Student: The target is a type II toxin-antitoxin system YafQ family toxin from Helicobacter, with the sequence MRELEYKKSFFKDAQVLAKNGFDLTILNPLLDKLRSGEALESKYKDHQLQGKLKDYREFHLKGDILVLYKITDTMLTLCAIDNHNNLFKRFSK

The starting minibinder is QKKKKKLYFLFSDDDVELALIDNDDDDDDDEFTLFIIDKKTSDLFPIVFNVKDEKAREEIRELLKKYSKEAVEKFEEVMEEYLKNQ

Modelled complex:
């Protein structure tokens, strides 16, 4: 239902993961759910961020890898995919 | 050179979106990642390949034929330009 957009920053992050052997296709069923308005299973810990990042949501994809995204009624925007420490450094300052 | 070459092209039509990213952390590595996004399903498919590997380029070309002739043509154009500037 929602359109899906990938930010250039997301492709840059994803490229690093793919070249290191991470299976990015595990995203695909989760993105289908987010596009359709379906909630992710609780194990993904999908939640809205706080403070200056309140327009963002994140979920835990696998291991220490998080996906940062924005969502409106019409658009799903993938913004970043990285480990917890890197996302914290990039977005907390 | 403040930023690395990161995204060589972004192509989009009704059937497919392509993003090609240079995996090279130095200038000597010809490794790239092609992201293919199927616009019907929105599925993301990454392909890591070496540009000098003719067999890999051929396999990608065959895969892109499933989506659109324009995607194939754009991929070939970018590959040819990259190889010409070696």
């Amino acid at each position: 239902m929602r359109e899906l957009e990938y930010k250039k920053s997301f492709f840059k992050d994803a490229q690093v993961l793919a070249k290191n052997g991470f299976d990015l296709t595990i995203l695909n069923p989760l993105l289908d759910k987010l596009r359709s308005g379906e909630a992710l299973e609780s194990k993904y810990k999908d939640h809205q961020l706080q403070g200056k990042l309140k327009d963002y949501r994140e979920f835990h994809l696998k291991g220490d890898i998080l996906v940062l995204y924005k969502i409106t009624d019409t658009m799903l925007t993938l913004c970043a995919i990285d480990n917890h420490n890197n996302l914290f450094k990039r977005f907390s300052k | 050179q403040k930023k690395k070459k990161k995204l060589y092209f972004l192509f989009s039509d009704d059937d497919v979106e392509l993003a090609l990213i240079d995996n090279d952390d130095d200038d000597d590595d010809d490794e790239f990642t092609l992201f293919i996004i199927d616009k019907k399903t929105s599925d993301l498919f990454p392909i890591v390949f070496n540009v000098k590997d003719e067999k890999a380029r051929e396999e990608i070309r065959e895969l892109l034929k499933k989506y659109s002739k324009e995607a194939v043509e754009k991929f070939e154009e970018v590959m040819e330009e990259y190889l010409k500037n070696q």

All structures and binding outcomes here are predictions, with no experimental measurements behind them. What does L7M do in the binder's first strand?

Tutor: It is predicted to weaken binding sharply. Binder Leu7 packs against target Lys8, whereas with methionine no reliable complex emerges. Both are hydrophobic, so leucine's branched shape may matter. The starting design remains the parent sequence, the best so far.

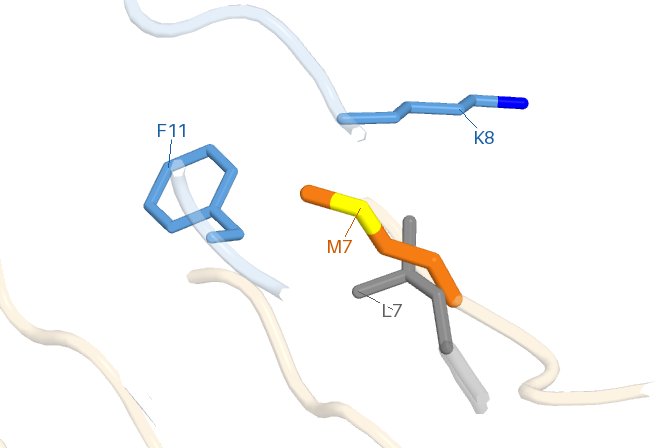
L7M beside target Lys8 and Phe11, with the old side chain gray, the new one orange and target residues blue. Each close-up shows one of several predicted models, with close polar atoms joined by dashes; the text goes by what most predictions agree on, which may be fewer bonds.

Student: And P46E, in the fourth strand?

Tutor: Computed binding goes down steeply. Binder Pro46 rests on target Leu24, and the glutamate variant has no convincing binding mode. A charge probably suits this nonpolar spot poorly, so proline stays.

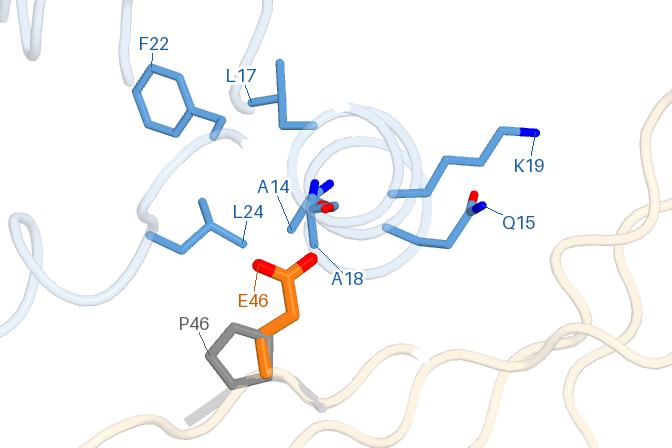
P46E overlaid on the parent's pose, near target Ala18, Phe22 and Leu24.

Student: What about F35S+L44K?

Tutor: The pair is predicted to be very damaging and is dropped. Binder Phe35, in the third strand, covers target Phe11, Ala14 and Gln15. Binder Leu44, in the fourth, packs on target Tyr6 and makes a backbone hydrogen bond with Asn28. The variant finds no dependable pose, plausibly because two hydrophobic side chains become polar, though their effects cannot be separated.

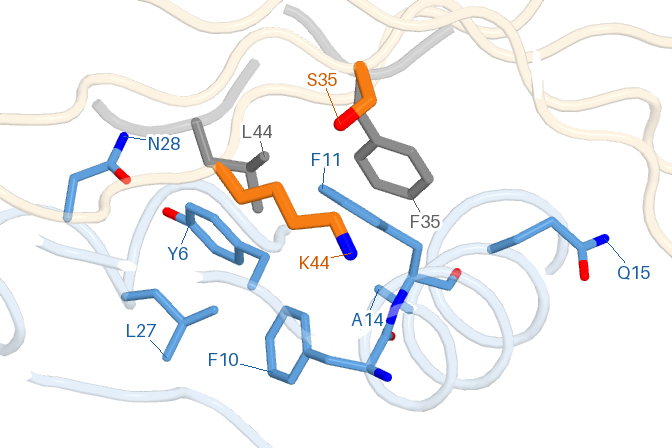
F35S+L44K overlaid on the parent's pose, near target Tyr6, Phe11, Ala14 and Asn28.

Student: How does S42V+L44D fare?

Tutor: It is predicted to impair binding severely, leaving the parent sequence unchanged. Binder Ser42 hydrogen-bonds to target Arg35, which valine's side chain cannot do, and aspartate puts a charge where Leu44 meets target Tyr6. Either could explain why no trustworthy complex forms.

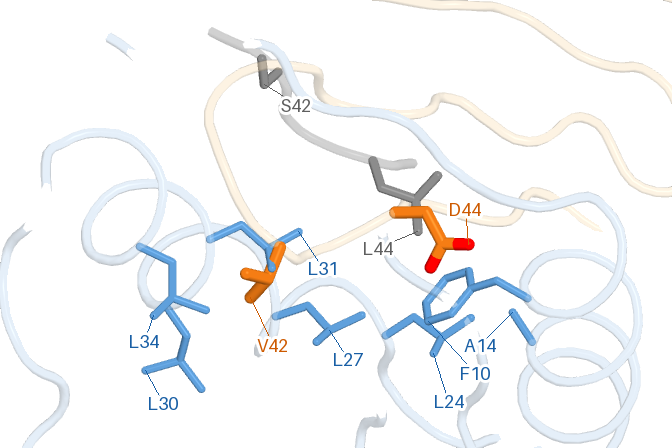
S42V+L44D overlaid on the parent's pose, near target Phe10, Leu27 and Leu31.

Student: What happens with T41W, in a loop?

Tutor: Computed binding goes down, so threonine stays. Both side chains only graze target Asp32 and Arg35, so the large ring adds little contact. Elsewhere, binder Asn23 stops packing on target Lys19 while a few other contacts appear, and none of this clearly explains the decline.

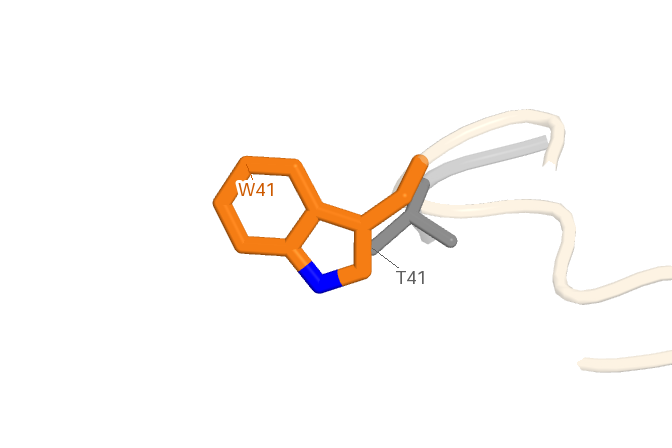
T41W, with no target residue close enough to be drawn.

Student: And I37V, in the third strand?

Tutor: That is predicted to strengthen binding. Valine keeps isoleucine's packing against target Tyr6 and Phe11, and binder Lys5 gains contact with target Gln15. Perhaps a side chain one carbon smaller fits these aromatic rings more comfortably. I37V enters the parent sequence.

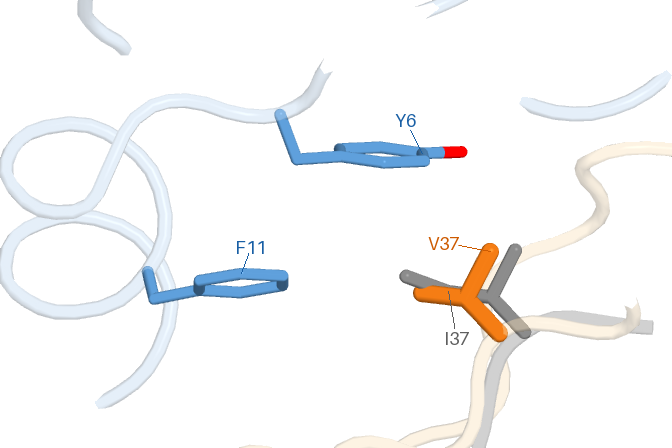
I37V beside target Tyr6 and Phe11.

Student: What does the loop substitution D28R do?

Tutor: Computed binding goes up, and it is carried forward too. Binder Asp28 has no lasting contact with the target. Arginine packs on target Lys19 and hydrogen-bonds to its backbone and to Asn20, although binder Lys5 lets go of target Gln15. Arginine's reach and hydrogen-bond donors may account for the gain.

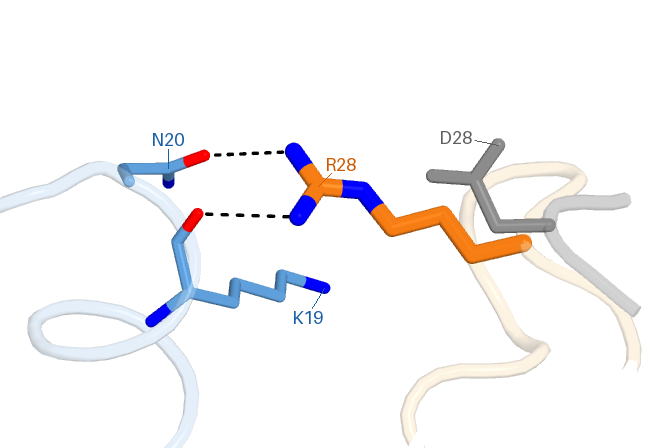
D28R beside target Lys19 and Asn20.

Student: What about D22Y+P46A?

Tutor: Together they are predicted to improve binding, and both join the parent sequence. Binder position 22, in the second strand, only skims target Gln15 before and after. Ala46 gives up proline's packing on target Leu24, merely brushing it and Ala18.

Elsewhere, binder Lys5 gains packing on target Lys12 and a hydrogen bond to Gln15, and binder Phe9 meets target Lys8, while some other contacts with Lys8 and Phe11 disappear. The sheet may settle differently, but neither substitution can be credited alone.

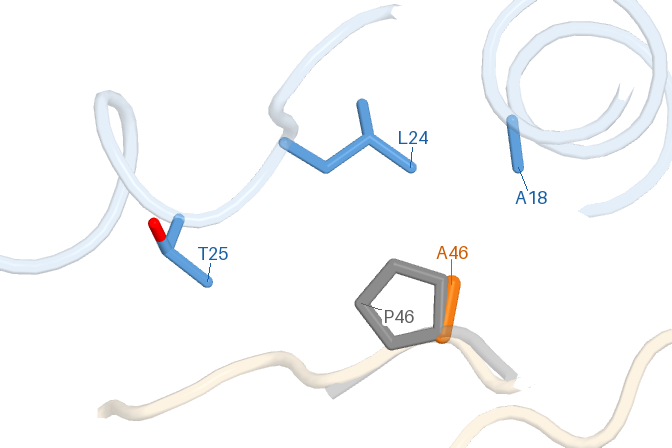
P46A beside target Ala18, Leu24 and Thr25.

Student: What if R28D restores the aspartate?

Tutor: It is predicted to be tolerated, with essentially no change. In this parent sequence binder Arg28 no longer holds a stable target contact, and neither does aspartate. Arginine stays, but its earlier benefit seems to depend on context.

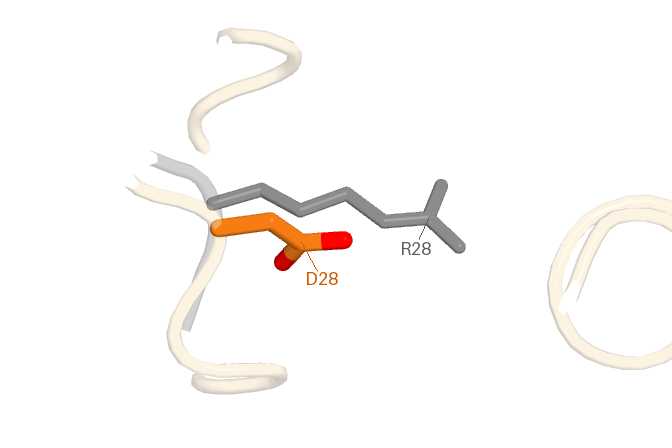
R28D, with no target residue near enough to be drawn.

Student: How does L7F do?

Tutor: Computed binding drops greatly, so leucine is kept. Binder Leu7 now packs on target Lys8 and Phe11, as does phenylalanine. However, binder Phe9 and Ala19 lose target Phe11, and binder Lys5 loses its hydrogen bond to target Gln15, despite gains elsewhere. The ring may displace its neighbors. Taken with methionine, this suggests a preference for leucine's shape.

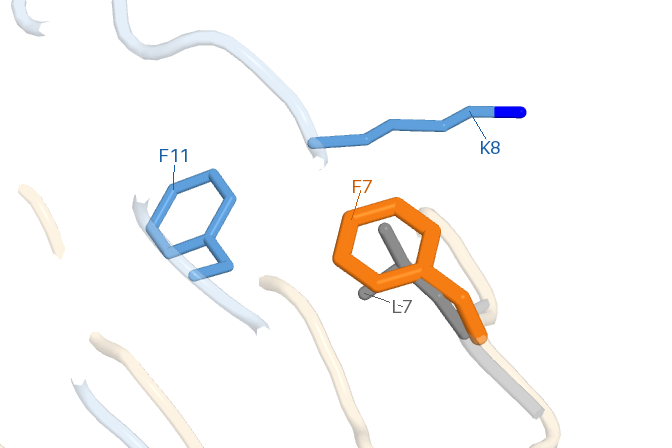
L7F beside target Lys8 and Phe11.

Student: And N23S, in the second strand?

Tutor: It is predicted to weaken binding and is not kept. Binder Asn23 hydrogen-bonds to target Gln15, which the shorter serine hardly reaches. Binder Lys5 also loses its bond to Gln15. Around target Lys19, binder Asp26 and Arg28 take over from Asp29 and Glu31, apparently without compensating.

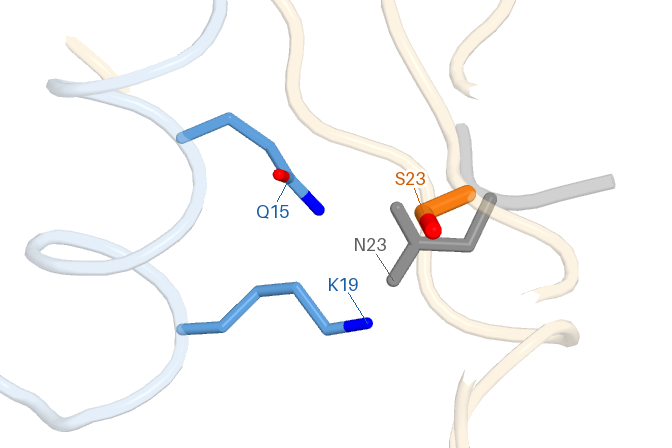
N23S beside target Gln15 and Lys19.

Student: What does L44I do?

Tutor: It is predicted to be highly damaging. Binder Leu44 has its Tyr6 packing and Asn28 backbone bond on the target, but isoleucine yields no credible pose. Since these are isomers, branching closer to the backbone may spoil the fit. Leucine stays.

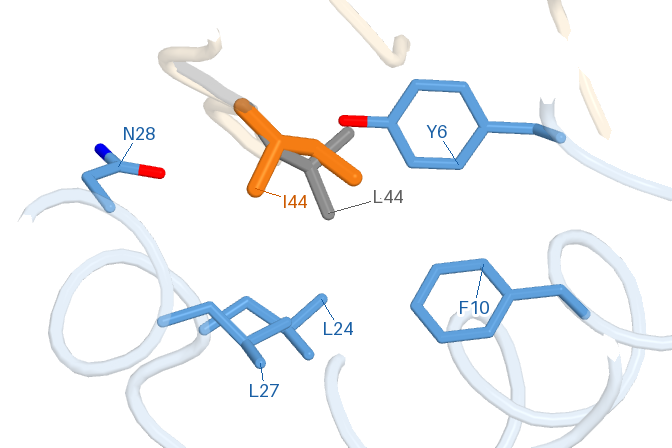
L44I near target Tyr6, Phe10, Leu27 and Asn28.

Student: What about combining L7F+N23S?

Tutor: Computed binding falls far below that of the parent sequence, which stands. Binder Phe7 still meets target Lys8 and Phe11, but binder Phe9 and Ala19 again lose Phe11. Binder Ser23 and Lys5 make no hydrogen bond to target Gln15. Neither substitution appears to rescue the other.

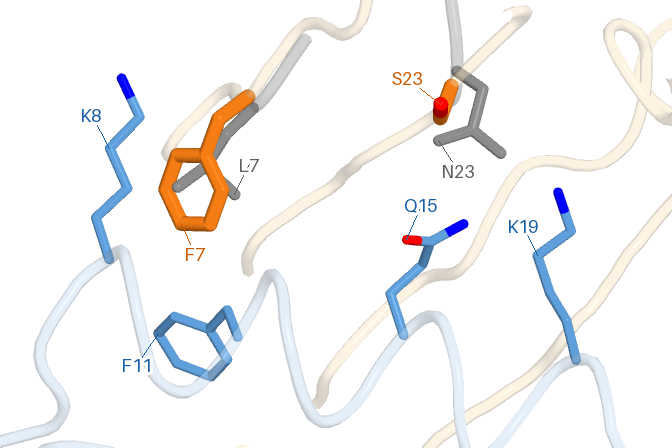
L7F+N23S beside target Lys8, Phe11, Gln15 and Lys19.

Student: And V48T, in the fourth strand?

Tutor: It is predicted to impair binding heavily, so valine remains. Binder Val48 packs on target Ala18 and Lys19, while threonine scarcely contacts either, and packing shifts across the other strands. Threonine has much the same shape but trades a methyl for a hydroxyl, suggesting this spot needs a nonpolar surface.

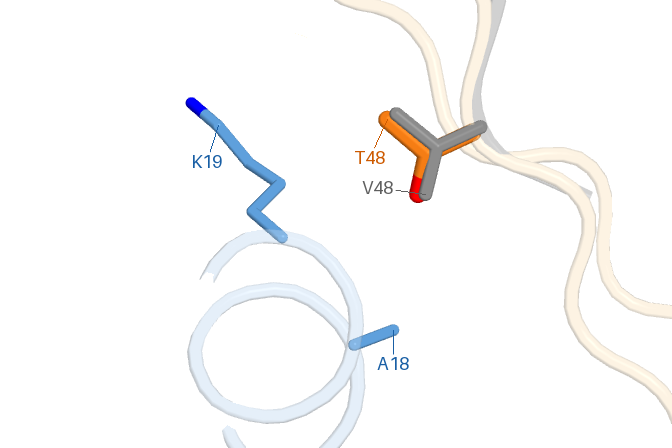
V48T beside target Ala18 and Lys19.

Student: How does K6E+A46P fare?

Tutor: Computed binding goes down sharply, and neither is kept. Binder Lys6, in the first strand, has no persistent target contact here, whereas glutamate forms a salt bridge with target Lys12. Proline regains packing on target Leu24. Yet binder Lys5 comes off target Lys12, and both it and Asn23 lose their hydrogen bonds to target Gln15. Those losses may outweigh the gains, though which substitution causes them is unresolved.

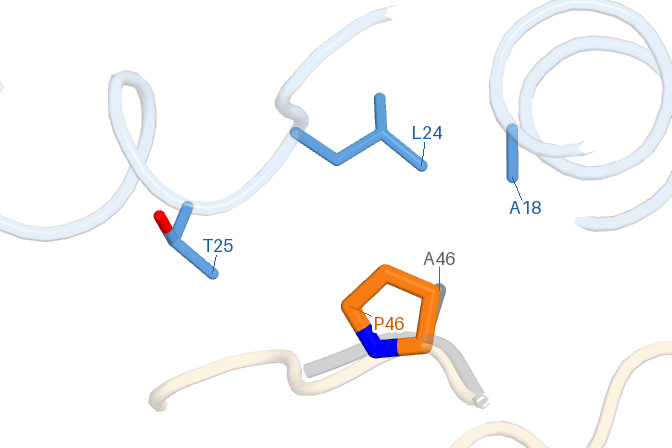
A46P beside target Ala18, Leu24 and Thr25.

Student: What happens with F35P?

Tutor: It is predicted to weaken binding drastically. Binder Phe35 lies across target Phe11, Ala14 and Gln15, and with proline no reliable complex is found. Proline removes both the aromatic ring and a backbone hydrogen-bond donor, so it may harm the strand as well as the interface. Phenylalanine stays.

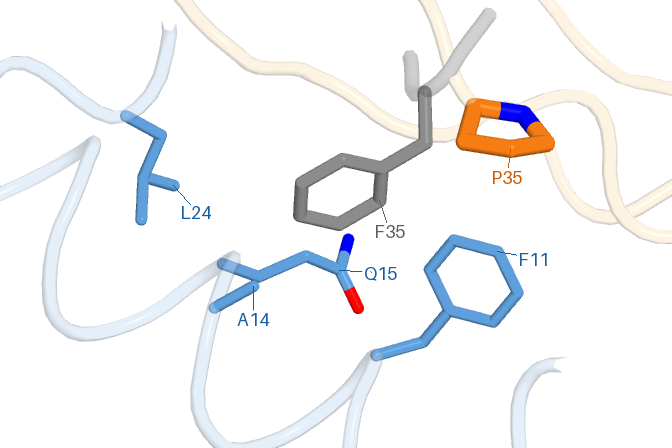
F35P near target Phe11, Ala14, Gln15 and Leu24.

Student: Which design comes out best overall?

Tutor: The one carrying D22Y+D28R+I37V+P46A, with a confidently modelled interface and much better predicted binding than the start. Its sequence is QKKKKKLYFLFSDDDVELALIYNDDDDRDDEFTLFIVDKKTSDLFAIVFNVKDEKAREEIRELLKKYSKEAVEKFEEVMEEYLKNQ

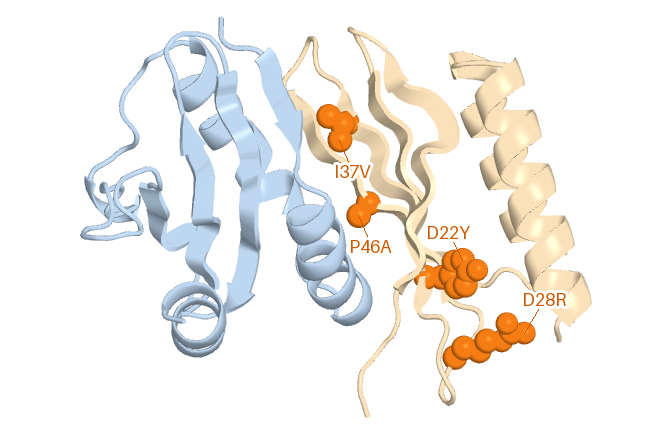
The final complex, with the target pale blue, the binder pale orange and side chains that differ from the start as orange spheres.

Student: So what does this target want from a binder?

Tutor: The predictions favor a sheet presenting closely fitted hydrophobic side chains to the target's helices and nearby Tyr6. Binder Leu7, Phe9, Ala19, Phe35 and Val37 surround target Phe11. Binder Leu44 meets target Tyr6, and binder Val48 meets target Ala18 and Lys19. Shape seems decisive, with leucine preferred at 7 and 44, and valine at 37 and 48.

Around that core, the favored design has hydrogen bonds from binder Lys5 and Asn23 to target Gln15, and from binder Ser42 to target Asp32 and Arg35. Binder Asp29 and Glu31 form salt bridges with target Lys19. Of these polar positions, only 23 is varied alone, and it prefers asparagine to serine.

The predictions argue against glutamate at binder position 46, threonine at 48, proline at 35 and tryptophan at 41. They also warn against assuming that similar hydrophobic residues are interchangeable, or that a new contact is worth losing the hydrogen bonds to target Gln15.